The target is a Type II toxin-antitoxin system HicB family antitoxin from Streptococcus.

Target sequence: MIKNYPAIFHNEANGRYWVEFPDFAGGTQGDNLEEARRNAKEFLSGVLETYYIEKMPLPDPSNLDTLCTCDGHVEFVEV

Starting nanobody sequence, numbered sequentially like the target: EVQLVESGGGVVQPGGSLRLSCAASGFHFRIQQMSWVRQAPGKGPEWVSSIVPLGTMTMYADSVKGRFTISRDNSKNTLYLQMNSLRPEDTALYYCAKDFTPYKPFKRSSQGTLVTVSS

Predicted structure:
């Protein structure tokens, strides 16, 4: 089953990224966009696995139209 | 009810080490990303570190990277912060948090543990 959730990629002043997952109240970081994308996939994969192990229902993905991106951009992350 | 109880703070000389603990209850700790946040006197809250539910990924603020190590023990519902090579600018009240991100207002739900680094 394909899982697809929005992630907000915040570009920080030093070129690093913080990746926010609004549906999971968490996120990850990367030293550049490519690393941030890899870490985002790893983050999502791990969180989905945790929900499966704990037998918790997955949250519905946030609607792209309702997200506040401020200085970030949205990419949908698949695992 | 959500409870987060921090401990392990104290007074230490520059270059010293401390290990903070956070006992968690009242929520599903094992599915939750956990964070350490600190607040120095007269300043706003500063994100320090975060750890994913499985413990497989850790994140750090640039100011602590290489000196601090976050970890968790899901069997004990406990979060840890190992602080090495402490500096006077690390002096702050340290809180653990379950819903923190750098881009949301921090809402304190605990008293924290005080770390003072002074010679």
């Amino acid at each position: 089953m394909i899982k697809n959730y929005p992630a907000i990629f915040h570009n920080e002043a030093n070129g690093r990224y913080w990746v926010e997952f609004p549906d999971f109240a968490g996120g990850t970081q990367g030293d550049n966009l490519e690393e941030a994308r890899r870490n985002a996939k790893e983050f999502l994969s791990g969180v989905l696995e945790t929900y499966y192990i704990e037998k918790m229902p997955l949250p519905d993905p946030s609607n792209l139209d309702t997200l506040c991106t401020c200085d970030g951009h949205v990419e949908f992350v698949e695992v | 009810e959500v409870q987060l109880v921090e401990s392990g703070g104290g007074v230490v000389q520059p270059g010293g080490s401390l290990r903070l603990s956070c006992a968690a209850s009242g929520f599903h700790f094992r599915i939750q990303q956990m964070s350490w946040v600190r607040q120095a006197p007269g300043k706003g809250p500063e994100w320090v570190s975060s750890i994913v539910p499985l413990g497989t990924m850790t994140m750090y603020a640039d100011s602590v990277k290489g000196r601090f190590t976050i970890s968790r023990d899901n069997s004990k519902n406990t979060l840890y912060l190992q602080m090495n090579s402490l500096r006077p600018e690390d002096t702050a009240l340290y809180y653990c948090a379950k819903d923190f991100t750098p881009y949301k207002p921090f809402k304190r739900s605990s008293q924290g543990t005080l770390v003072t680094v002074s010679s």

All structures here, and all verdicts on whether a substitution helps or hurts binding, are computed rather than measured.

What does P53N+M59N do to the starting nanobody? Predicted binding is far weaker, so the start remains the best design so far. The binder's P53 rests against target V47 and T50, and its M59 against target W18, T28 and Q29. Polar asparagines may be poor stand-ins for these nonpolar side chains, but the variant cannot be placed reliably enough to tell.

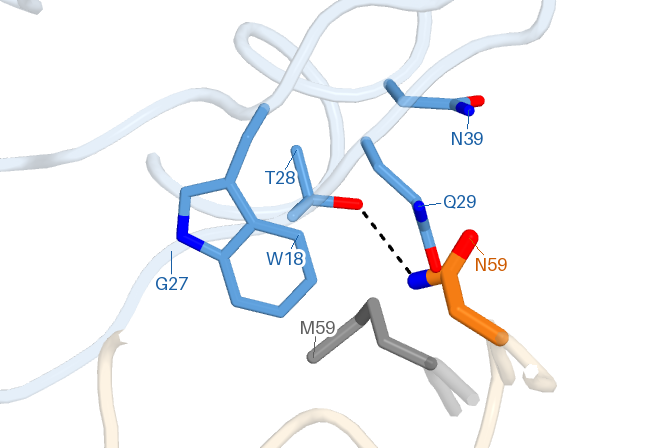
M59N near target W18, T28 and Q29, with the old side chain gray, the new one orange and target residues blue. These views use one predicted model apiece and draw its polar contacts as dashes; the discussion ignores those that don't recur across predictions.

How does H28N+M57S fare? It underperforms the start in silico and is dropped. Binder H28 hydrogen-bonds to target E54 and leans on M56, whereas asparagine only grazes M56. Binder M57 lies along the target's helical N39, E42 and F43, while serine finds no lasting partner. Both replacements seem too short.

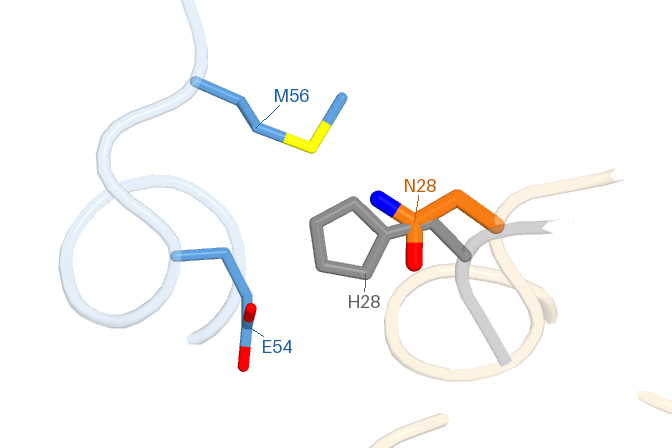
H28N beside target E54 and M56.

What about T56N+T101M+P102Y? This variant is predicted to bind better and becomes the best design so far. Where proline met only target W18, Y102 also reaches target E12 and hydrogen-bonds to it, and the binder's Y103 gains contact with target E20. The new N56 just brushes target E42, and M101 loses threonine's faint contacts. Tyrosine's ring and hydroxyl offer the likeliest explanation, though the three substitutions arrive together.

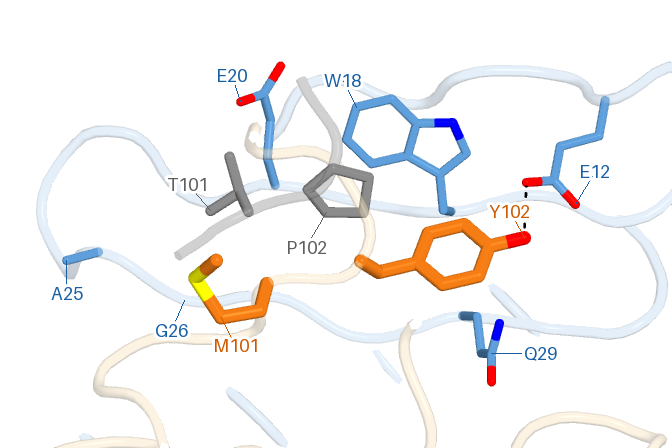
P102Y and T101M near target E12, W18 and E20.

Does Q33Y+F100I help or hurt? It is expected to hurt badly and is not kept. Tyrosine spreads over target A25, G26, G27 and F43, but gives up glutamine's hydrogen bond to the G27 backbone. Isoleucine loses phenylalanine's hold on target G26, G27 and T28. This glycine-rich strand may reward a well-placed backbone partner more than extra bulk at binder position 33.

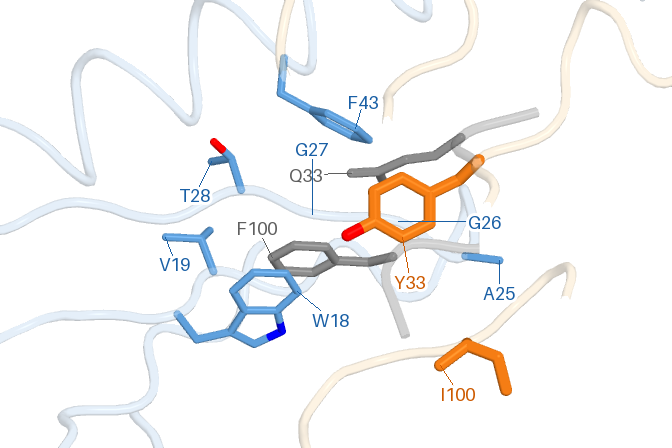
Q33Y and F100I with target A25, G26, G27, T28 and F43.

How does H28N+M57F compare? It is a far poorer predicted binder than the best design so far. Asparagine again has little contact with target M56, and phenylalanine only skims target T28, N39 and E42, losing F43. A flexible methionine may follow this helix more closely than a rigid ring can.

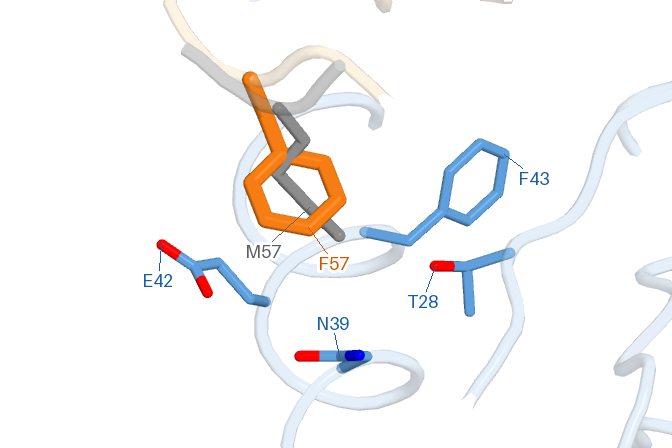
M57F among target T28, N39, E42 and F43.

What comes of I31F+L54K+Y103L? Predicted binding falls steeply, and the variant is discarded. Beforehand, binder I31 nestles among target T50, Y51, E54 and M56, binder L54 meets target G46 and E49, and binder Y103 meets target W18 and E20. A larger ring might crowd the I31 site, but without a dependable model of the new complex the cause stays open.

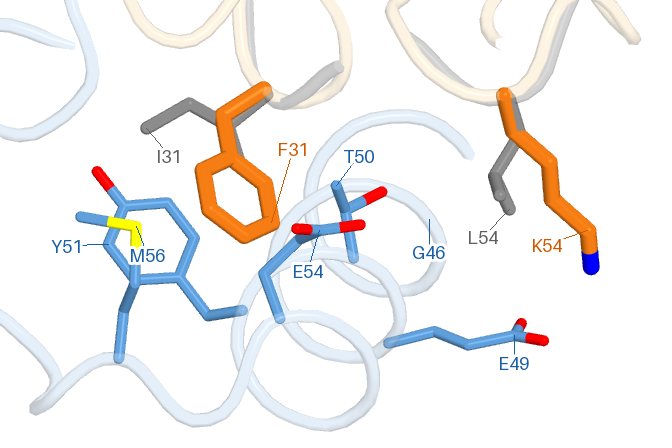
I31F and L54K laid onto the earlier design's pose, near target G46, E49, T50, Y51, E54 and M56.

And M59I+F100N? It is predicted to bind worse and is set aside. Isoleucine preserves methionine's contacts with target T28 and Q29, while asparagine keeps target G26 but lets go of G27 and T28. Reduced coverage of the strand could matter, but so could the branched shape of isoleucine.

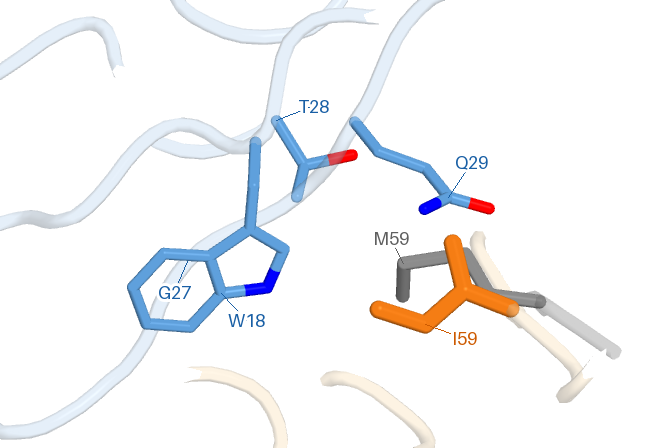
M59I next to target W18, G27, T28 and Q29.

Where does L54I+N56S+Y102L land? It greatly underperforms the best design so far in silico. Leucine at 102 still meets target W18 but cannot hydrogen-bond to E12, although binder Y103 picks up such a bond. Isoleucine at 54 trades target G46 and E49 for T50, and serine loses a marginal contact with target E42. Even swapping leucine for its isomer can apparently change the fit against a helix.

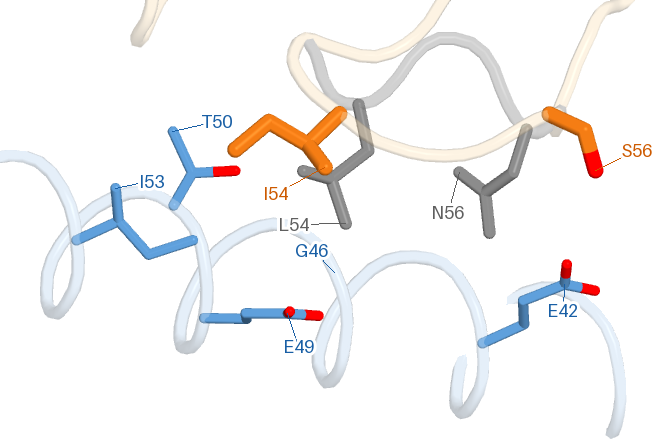
L54I and N56S along target E42, G46, E49 and T50.

What is the effect of R30Y+M59T+D99L? Predicted binding is much weaker, and none of the three is retained. The substitutions remove the arginine that forms a salt bridge with target E54, shorten the side chain on target T28 and Q29, and replace the aspartate beside target A25. The lost charge pair is one plausible cause, but the variant's placement is too uncertain to show new contacts.

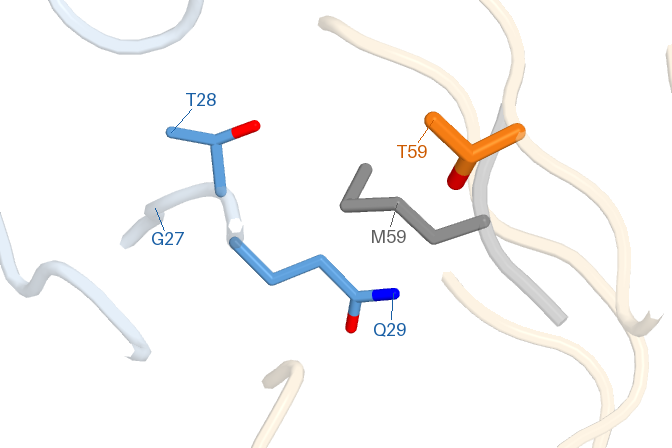
M59T beside target G27, T28 and Q29.

How does the design respond to H28M+I31S? It is predicted to bind far worse, so both are rejected. Of isoleucine's target neighbors T50, Y51, E54 and M56, serine keeps only M56. Methionine at 28 exchanges histidine's contact with target M56 for a glancing one with E54. A small polar residue at 31 probably leaves this patch underfilled.

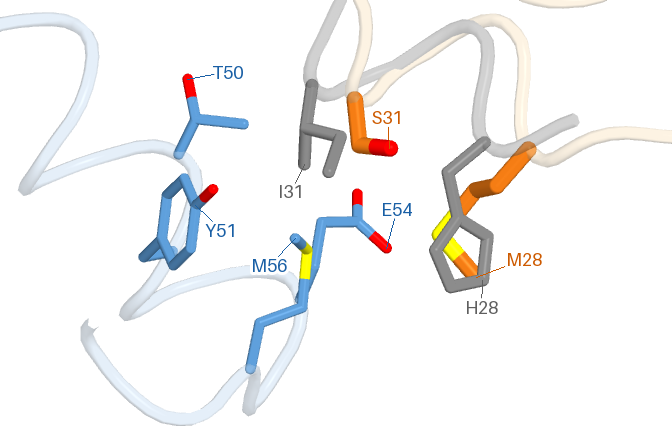
I31S and H28M facing target T50, Y51, E54 and M56.

Does F100N+Y103R help or hurt? It is expected to help, and it becomes the best design so far. Arginine stays against target W18 and replaces tyrosine's contact with target E20 by a salt bridge to E12. Its long, positively charged side chain seems well suited to a tryptophan flanked by acids. Binder N100 again contacts only target G26. Since F100N also appeared in a poorer variant, Y103R is the more tempting explanation, but neither is tested alone.

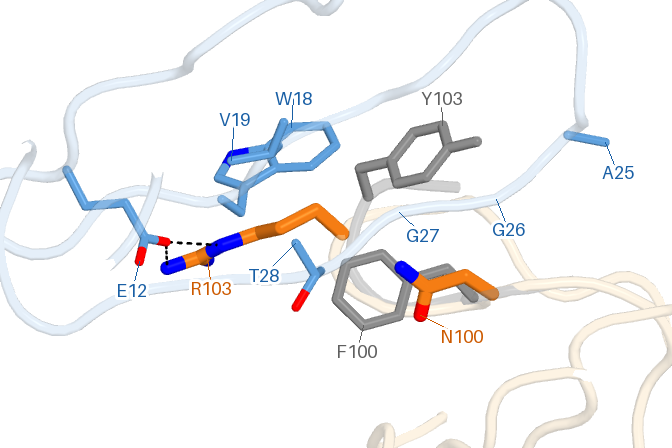
F100N and Y103R near target E12, W18, G26, G27 and T28.

What happens with H28N+I31V? The result is a far poorer predicted binder, which is not carried forward. Asparagine loses histidine's hydrogen bond to target E54. Valine, one carbon smaller than isoleucine, keeps target T50, E54 and M56 but no longer reaches Y51. This part of the target appears sensitive to even modest trimming of the binder.

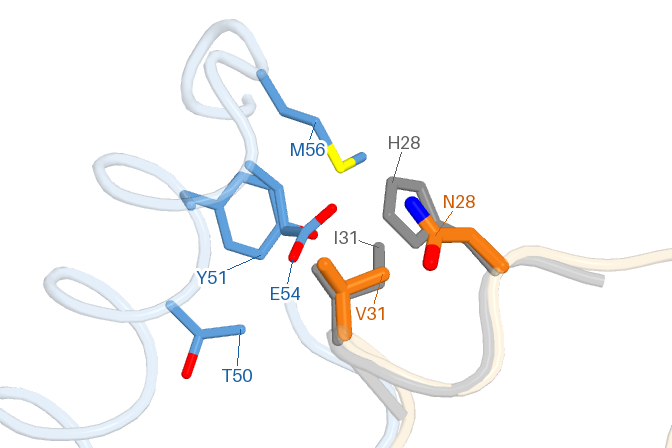
I31V and H28N with target T50, Y51, E54 and M56.

How does N100I+Y102I perform? In silico it falls far behind the best design so far. Position 100 loses target G26, and position 102 keeps target W18 but loses E12 and the hydrogen bond to it. A new salt bridge from binder R103 to target D71 does not make up the difference. As with Y102L, hydrophobic contact alone seems an incomplete substitute for tyrosine.

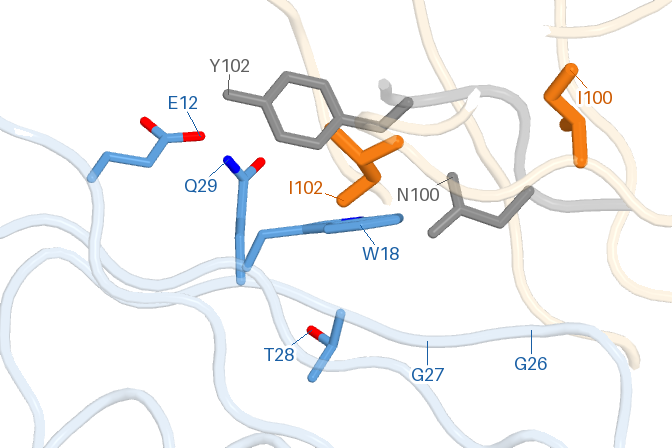
Y102I and N100I near target E12, W18 and G26.

What does V52I+K104G bring? Much weaker predicted binding, so it is dropped. Isoleucine sits on target F43 just as valine does. Glycine, however, erases lysine's contact with target W18 and its salt bridge to E20, and binder Y102 also parts from target E12. Glycine may loosen the whole loop as well as removing a useful charge.

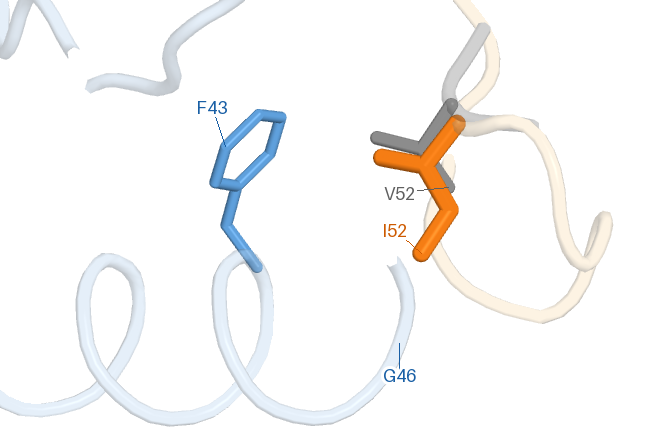
V52I beside target F43 and G46.

Is L54R+N100D better or worse? It is predicted to bind far worse and is discarded. Arginine keeps target G46 and adds a salt bridge to E49, but the neighboring binder P53 loses target T50. Aspartate makes only fleeting contact with target W18 and G26, and its charge may be unwelcome on a sheet bearing E12 and E20. An extra salt bridge does not guarantee a better interface.

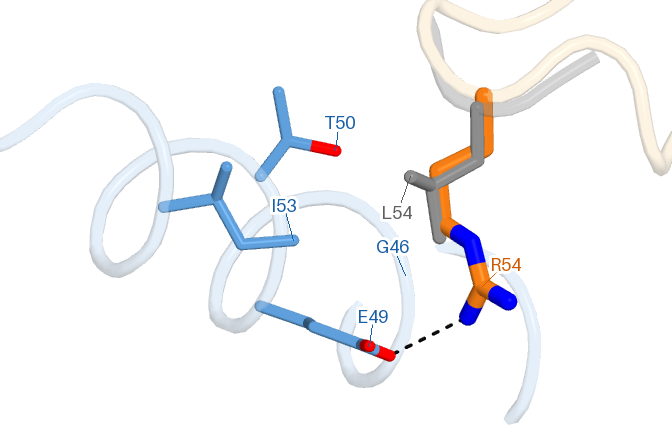
L54R along target G46, E49, T50 and I53.

What follows from R30G+L54D? It underperforms the best design so far by a wide margin in silico. Glycine forfeits the salt bridge to target E54, aspartate only grazes target G46 and T50, and binder R103 slips off target W18. Removing a positive charge and adding a negative one probably suits this acidic helix poorly.

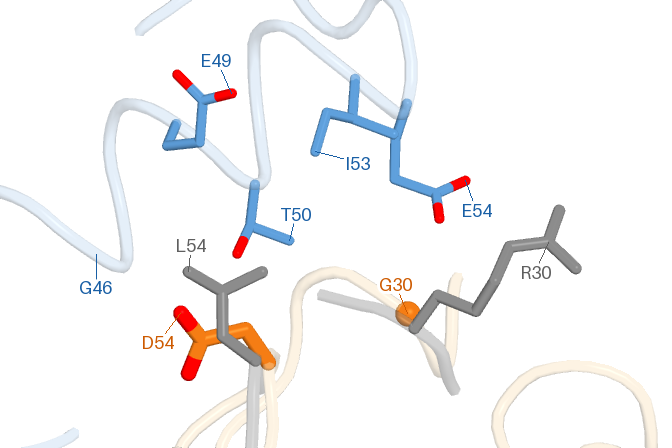
L54D and R30G near target G46, E49, T50 and E54.

How does I31F+P53V+K104N turn out? It is expected to hurt severely and is rejected. The original I31 and P53 fit against the target helix around T50, while binder K104 engages target W18 and E20. Disturbing both areas at once may be too much, though no trustworthy bound arrangement emerges to confirm it.

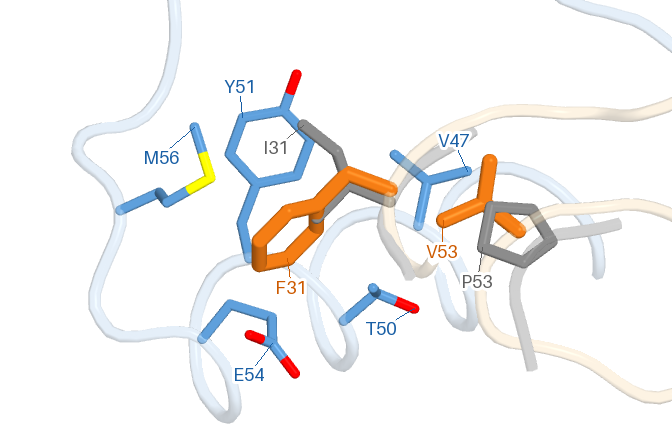
I31F and P53V laid onto the earlier design's pose, near target V47, T50, Y51, E54 and M56.

The best design overall carries T56N+F100N+T101M+P102Y+Y103R. It is predicted to bind far better than the start, with moderate confidence in the modelled interface.

Final sequence: EVQLVESGGGVVQPGGSLRLSCAASGFHFRIQQMSWVRQAPGKGPEWVSSIVPLGNMTMYADSVKGRFTISRDNSKNTLYLQMNSLRPEDTALYYCAKDNMYRKPFKRSSQGTLVTVSS

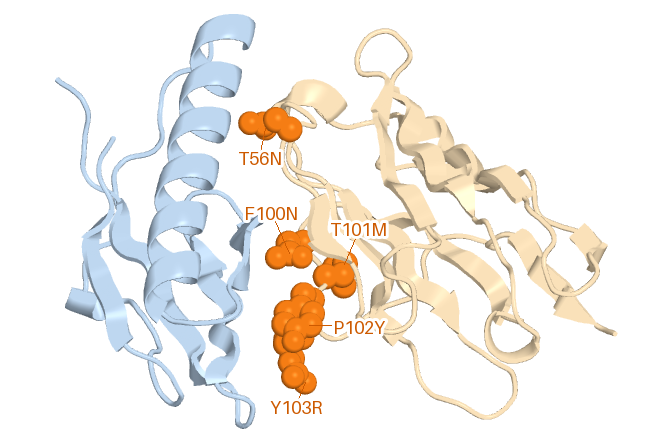
The final complex, with the target pale blue, the binder pale orange and side chains that differ from the start as orange spheres.

The predictions favor a binder that covers both the target's sheet and its helix, though every variant combines substitutions, so individual preferences are inferences. On the sheet, they favor side chains that lie against target W18 while offering a polar tip to a glutamate: binder Y102 and R103 to target E12, and binder K104 to target E20. Nearby, binder Q33 hydrogen-bonds to the target G27 backbone, binder M59 covers target T28 and Q29, and position 100 accommodates asparagine.

Along the helix, the favored binder has closely fitting nonpolar residues: I31 at target T50 and Y51, V52 and M57 at target F43, P53 at target V47, and L54 at target G46. Its H28 and R30 supply a hydrogen bond and a salt bridge to target E54. The predictions argue against shrinking or enlarging I31, reshaping the other nonpolar contacts, putting purely aliphatic residues at 102, removing the positive charges at 30 and 104, or adding acids at 54 and 100 opposite an already acidic surface.